The surface this binder covered was mostly helical, with charged side chains scattered among greasy patches and loops running along its edges. It belonged to the 4a-hydroxytetrahydrobiopterin dehydratase of Sessilibacter corallicola, and the binder was a nanobody. Every structure and outcome here came from computation, and none from experiment.

The target sequence was: MSQYSQMNERDIDQELSRLIGWIKIESEGIAKLEKVFSYRDYQQAVQSAQRVADLADEHNHHPLLIIEWGKLTVQWWTHSANGLSETDFNLARATDDLLFVPQ

The starting nanobody was: QVQLQESGGGLVQPGGSLRLSCTASESISSISGVGWYRQISGKERELVARISSRGGNTDYSDSVKGRFTITRDNTKNTVYLQMNSLKRGDTAVYYCNALLVGRGSIGDIWGQGTQVTVSS

Modelled complex:
């Protein structure tokens, strides 16, 4: 099985238990991982989004990023799987590590 | 070929303390999401504690909260689990886990485990 193959529900539940603050959502019939990160201002959210974009380019796998005042929403999913793959969970963990930087 | 090596396990009396070490064969700053899991005999592996690679964000299972402390020393490529006030129910094989993030490559790595036995 490719790391980009659609995961079954049991494996999704197991991997989700290893994450903090990520939830499974469904959008247009497609399962996605979502987490909202909070910041003091807009510029901190923009800077964090840029760091996630760099991570995404390194892995040729790209999330939805929504930047608002004091807030960055990150969604991972695998388009070719019409849902979640192992790569989405690994990148969610990498996102947590990347964005946790004490000011 | 990054490898994780656990050490520091052993036999200890209830109420005692142990410190586990997990040393990476390469720079720990390139290793993400380091954590400790344990496998109690007859049960599945469960999360104990995790720590971010750069910022010190930590999380603990409810069963160890207040008793265990996870820390990291990037200069030694090592993550520690300080286990205080040990109980018989903490007896398990403890495994180190990390997420290896490389160019075009991302995945779990696991250590071989170290036994912790809490017995009088």

Residues were numbered straight along each chain, without an antibody scheme. At the outset, the nanobody's CDR1 and CDR2 met the target around Asp97, Phe100 and Ile20, its framework touched Arg18, and its CDR3 lay across Glu58, His59 and the helix carrying Asn90 to Ala94. A script chose the mutations, all in the nanobody, and each trial was compared with the best design so far, the incumbent.

The first trial paired R50L with G55A in CDR2, and predicted affinity went down. Arg50 had rested against the target's Ile20, while Gly55 had no lasting contact. Leucine might seem a natural neighbor for isoleucine, but the variant could not be placed reliably on the target, and neither mutation could be singled out.

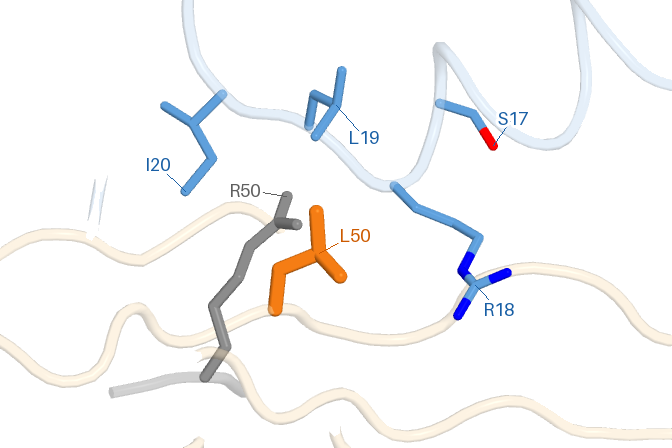
R50L is shown near the target's Ser17 to Ile20, with the old side chain gray, the new one orange and target residues blue. These views use one predicted model apiece and draw its polar contacts as dashes; the text follows the consensus of the predictions, so the two can differ.

Relative to the incumbent, R103E with D108N in CDR3 was predicted to bind worse. Arg103 had only grazed the target's Glu58, whereas Asp108 had formed salt bridges with its Arg18 and Arg93. No trustworthy complex emerged. Losing those bridges could have hurt, as could putting an acid beside Glu58.

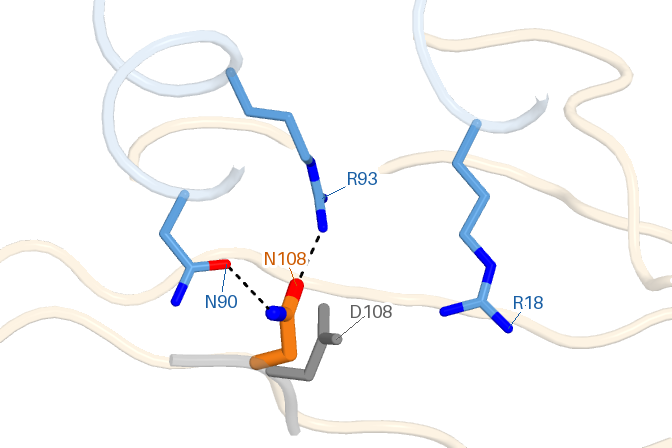
D108N is shown with the target's Arg18, Asn90 and Arg93.

Once S53K and L99T were in the sequence, expected affinity was lower. Ser53 in CDR2 had hydrogen-bonded to the target's Asp97, and Leu99 in CDR3 had lain against its Asn90, Arg93 and Ala94. The new binding geometry was uncertain, though threonine, smaller and more polar, plausibly covered that helix less well.

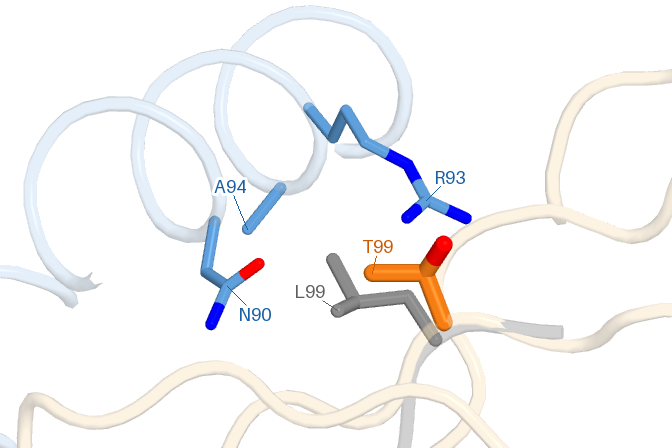
L99T is shown on the earlier design's pose, with the target's Asn90, Arg93 and Ala94.

In the variant carrying L99I and G107D, the modelled interaction was weakened. Isoleucine kept the greasy character of Leu99 but branched closer to the backbone, and aspartate added charge where Gly107 had brushed the target's Asn90. Either might have disturbed CDR3, but there was no dependable structure to inspect.

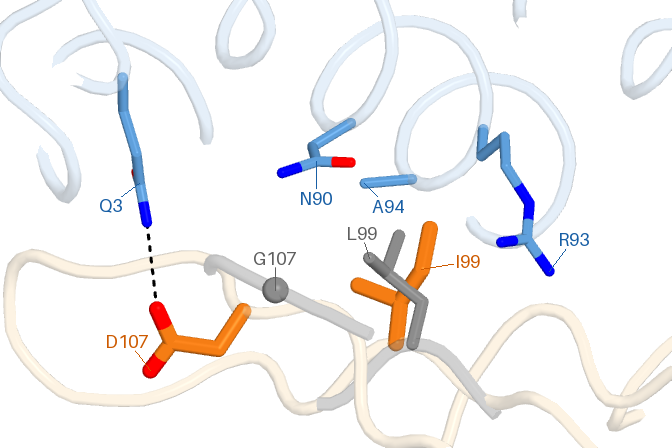
L99I and G107D are shown with the target's Gln3, Asn90, Arg93 and Ala94.

For G55R, predicted affinity came out flat. Where the glycine had held on to nothing, the arginine reached the target's Pro102. That contact at the rim apparently added little, and the starting design remained the incumbent.

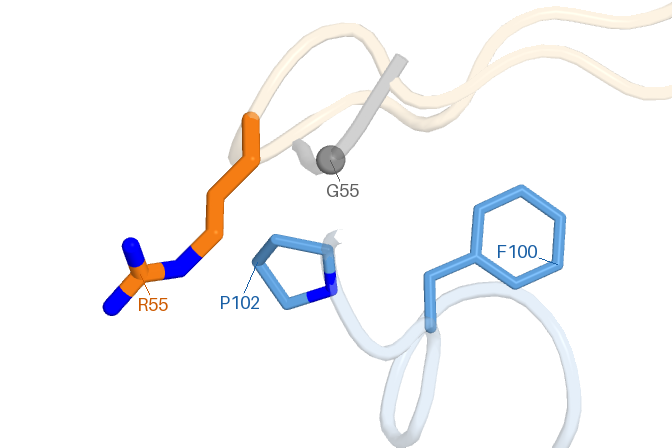
G55R is shown with the target's Phe100 and Pro102.

Against that incumbent, G33N with D108G was expected to bind less well. The backbone of Gly33 in CDR1 had hydrogen-bonded to the target's Arg93, and a side chain there may have crowded the approach. Glycine at 108 also removed the acid behind the salt bridges. The pair yielded no convincing arrangement on the target.

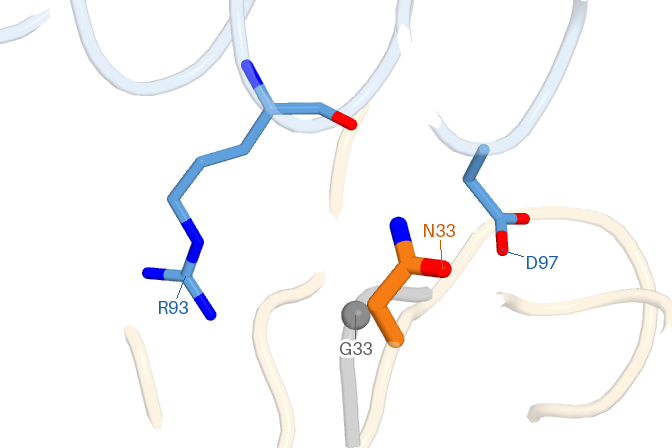
G33N is shown on the earlier design's pose, with the target's Arg93 and Asp97.

With S53I in place, predicted affinity was far higher. The serine's hydrogen bonds to the target's Asp97 disappeared, and the isoleucine made no steady contact of its own. Elsewhere, the backbone of Gly33 bonded to Asp97, and that of framework Arg45 to the target's Ser17, although Arg45 also neared the like-charged Arg18. The nanobody's Asn97 lost its bond to Arg93, and Asp108 its bridge to Arg18. My inference was that the whole nanobody had settled differently, since the local contacts did not explain the gain. This became the incumbent.

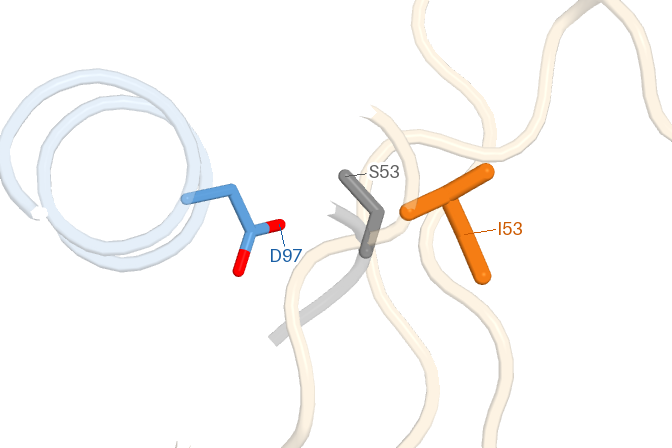
S53I is shown with the target's Asp97.

In the G107T variant, the computed interaction was preserved. The glycine's faint touch on the target's Asn90 was lost, threonine found no regular partner, and the nanobody's Arg54 came near the target's Arg51. The position seemed to have room for a small side chain without rewarding it.

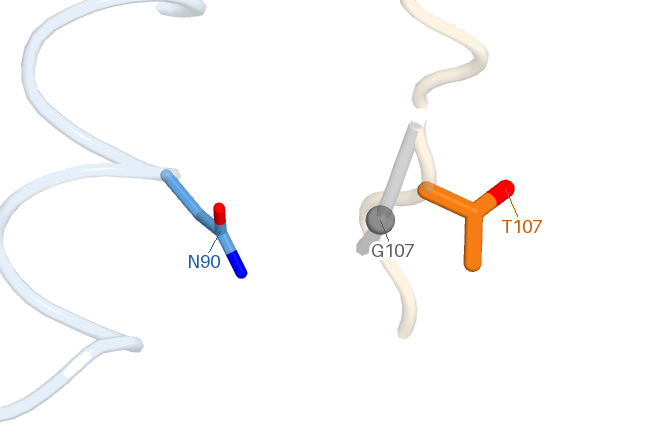
G107T is shown with the target's Asn90.

G104R also registered as level in predicted affinity. Gly104 had made a backbone-to-backbone hydrogen bond with the target's Glu58, whereas arginine merely skimmed Asp57 through Asn60, forming no salt bridge with the acids there. A new bond from the backbone of Ile106 to the target's Gln3 may have compensated. Neither this mutation nor G107T was kept.

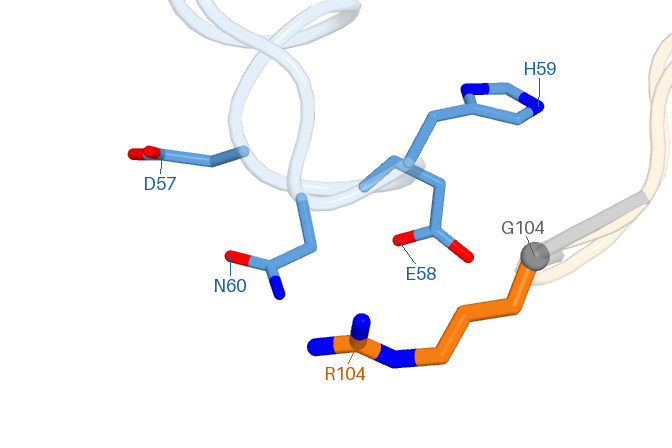
G104R is shown with the target's Asp57, Glu58, His59 and Asn60.

Compared with the incumbent, I106T was predicted to bind worse. Ile106 in CDR3 had nestled against the target's His59, Asn90 and Leu91. Threonine hydrogen-bonded to Asn90 and still leaned on it, but let go of the other two. Even with the nanobody's Asn97 bonding to Arg93 again, polar contacts seemed a poor exchange for that hydrophobic packing.

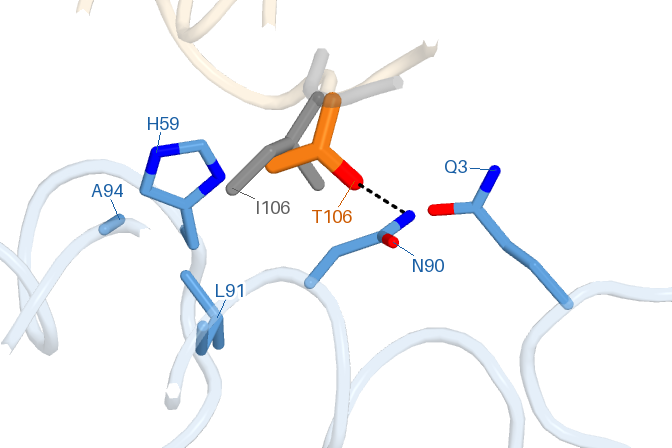
I106T is shown with the target's Gln3, His59, Asn90, Leu91 and Ala94.

After G102K and R103Y went in, expected affinity was essentially unchanged. Lysine retained the glycine's backbone bond to the target's His59, tyrosine lay against the Glu58 that arginine had only grazed, and the nanobody's Arg50 came to rest on Arg93. This stretch of CDR3 appeared tolerant, but the pair was not carried forward.

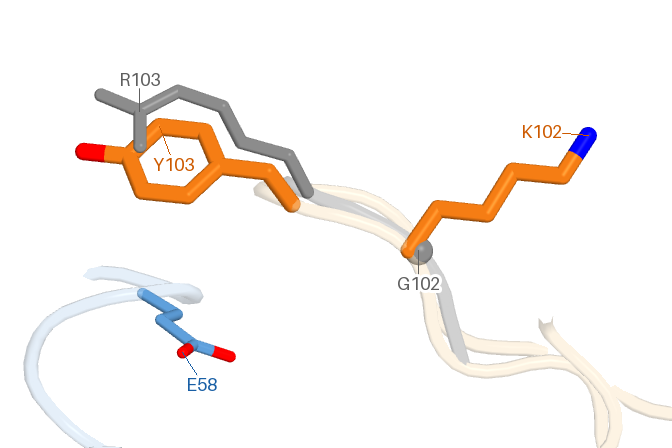
G102K and R103Y are shown with the target's Glu58.

In the D59S variant, the modelled interaction held about steady. Asp59 in CDR2 had sat against the target's Ile20, which the shorter serine hardly reached. Neither that packing nor the charge seemed to count for much, and the incumbent stayed.

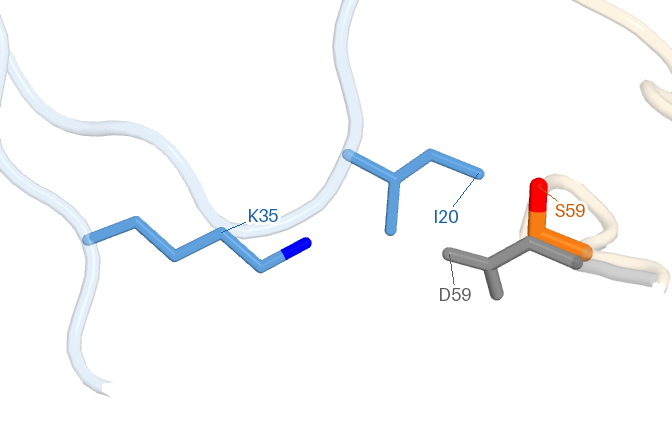
D59S is shown with the target's Ile20 and Lys35.

For V101N with I106T, predicted affinity fell sharply, and no reliable complex was obtained. Val101 in CDR3 had lightly touched the target's Leu55, His59 and Ala94, so both mutations put polar groups on a largely greasy patch. Because I106T alone had cost less in the same incumbent, the asparagine probably added to the damage.

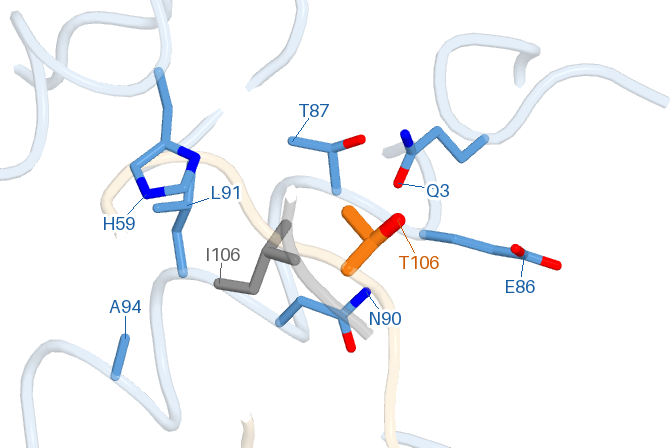
I106T is shown on the earlier design's pose, with target residues including His59, Asn90 and Leu91.

Set beside the incumbent, S32F with S52K was expected to bind far worse. Ser32 in CDR1 and Ser52 in CDR2 had both fitted against the target's Asp97, with Ser32 hydrogen-bonding to it. The variant had no well-defined placement. Lysine offered a complementary charge, but two bulky replacements may simply have overfilled the space.

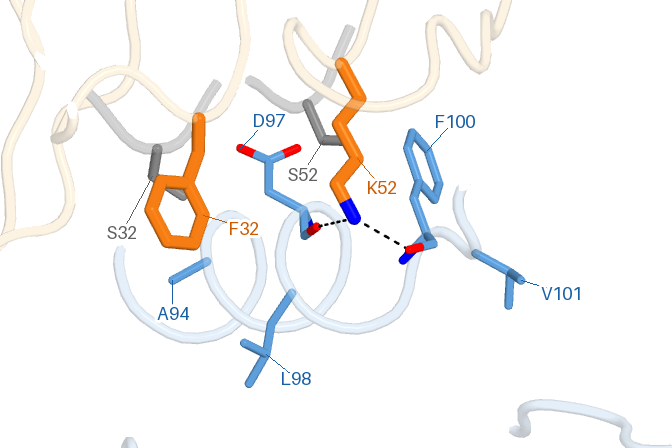
S52K and S32F are shown with the target's Ala94, Asp97, Leu98, Phe100 and Val101.

Once S32R and S105H were introduced, computed affinity was much lower, again without a credible structure. Ser105 in CDR3 had scarcely met the target's His59, while Ser32 had held Asp97 closely. Crowding by arginine was my suspicion, despite its favorable charge, though the histidine could not be cleared.

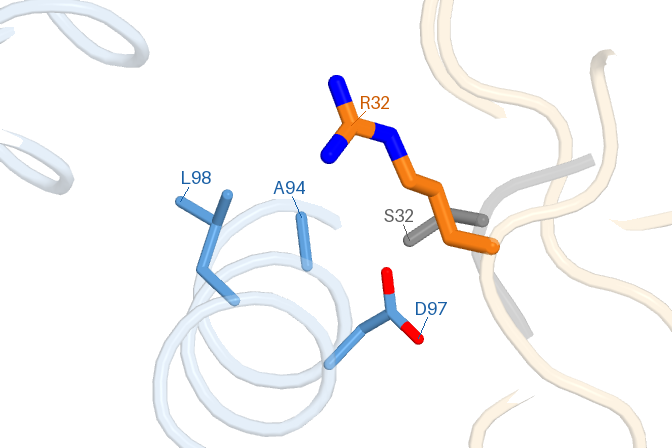
S32R is shown with the target's Ala94, Asp97 and Leu98.

In the variant combining G55R and N57G, the modelled interaction was strengthened. Gly55 had just brushed the target's Val101. Arginine now lay along its Arg51, Leu98 and Val101 and hydrogen-bonded to the Leu98 backbone, despite sharing a charge with Arg51. Asn57 had packed against the target's Phe100 and Val101 and bonded to the Phe100 backbone; glycine gave up the packing and made a backbone-to-backbone bond there. Ser52 also gained a bond to the backbone of Asp97.

G55R alone had been neutral, but that was before S53I, so the credit could not be divided. Perhaps the glycine let CDR2 lie closer and seat the arginine. Both mutations joined the incumbent.

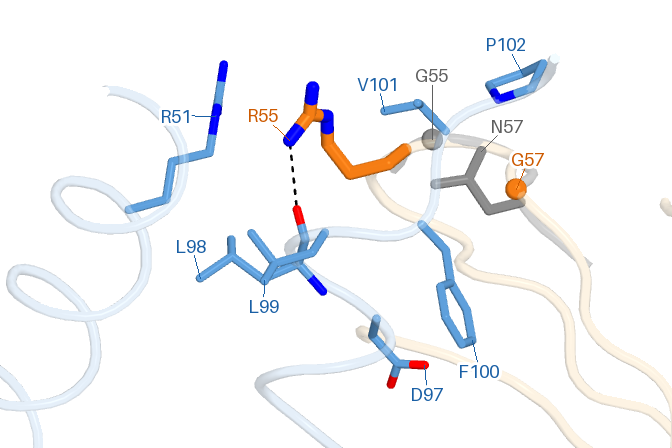
G55R and N57G are shown with target residues including Arg51, Leu98, Phe100 and Val101.

For G102E with D108Q, predicted affinity went up. Position 102 lost its backbone bond to the target's His59, leaving the glutamate in only slight contact. Position 108 traded its salt bridge with the target's Arg93 for packing against that residue and a hydrogen bond to Asn90. Glutamine's extra reach may have suited this helix better than the shorter asparagine or glycine, but each had been tried with a different partner mutation. The pair was carried forward.

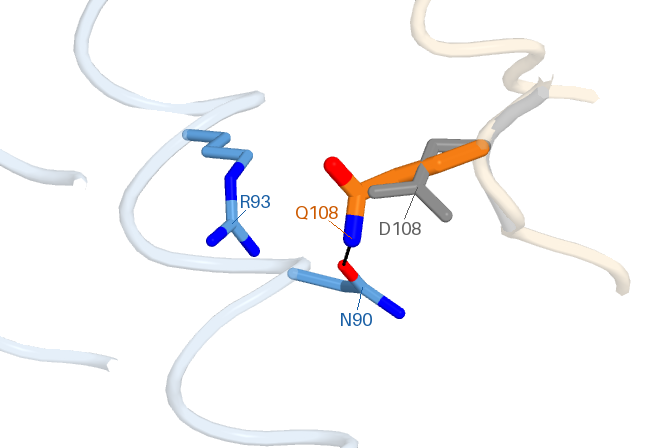
D108Q is shown with the target's Asn90 and Arg93.

Relative to this incumbent, S32L with I106T was predicted to bind far worse. Leucine packed against the target's Ala94 and Asp97 but could not supply the serine's hydrogen bond. Threonine bonded to the target's Gln3 and Asn90 while again abandoning His59 and Leu91. Gains elsewhere, including a salt bridge from Arg50 to the target's Asp96, came as framework Arg45 and Leu47 lost their backbone bonds to Ser17. The nanobody had apparently shifted, loosening its framework's hold.

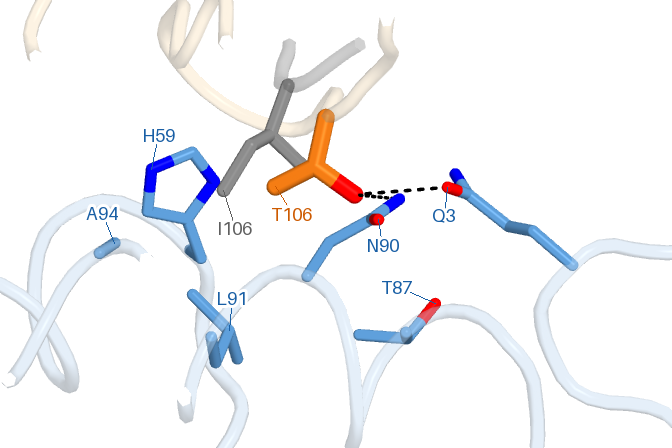
I106T is shown with target residues including Gln3, His59, Asn90 and Leu91.

The best design overall therefore carried S53I, G55R, N57G, G102E and D108Q. Its interface was modelled with confidence, and it was predicted to bind far better than the start.

Its sequence was: QVQLQESGGGLVQPGGSLRLSCTASESISSISGVGWYRQISGKERELVARISIRRGGTDYSDSVKGRFTITRDNTKNTVYLQMNSLKRGDTAVYYCNALLVERGSIGQIWGQGTQVTVSS

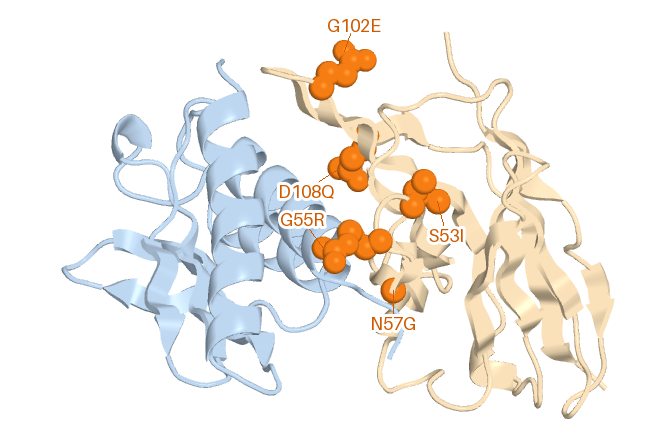
The whole final complex is shown with the target pale blue, the nanobody pale orange and the side chains that differ from the start as orange spheres.

So what did this target want? Around its Asp97, the predictions favored small residues in the nanobody, Ser32, Gly33 and Ser52, with Arg50 supplying a salt bridge. They strongly favored isoleucine over serine at 53, apparently for an indirect reason. Along the target's Leu98 to Val101, they favored a long arginine at 55 together with glycine at 57.

In CDR3, they favored hydrophobic Leu99 and Ile106 against the target's Asn90 helix, probably helped by Val101, and neutral Gln108 in company with Glu102. The framework contributed too, with Tyr37, Glu44, Arg45 and Leu47 holding the target from Gln14 to Ile20, partly through backbone bonds. Nanobody positions 59, 103, 104 and 107 accepted some substitutions without gain.

The things to avoid, on these predictions, were a polar residue in place of Ile106 and, less certainly because they were only tried in pairs, bulk at 32, 33 or 52 and replacements for Leu99 or Val101.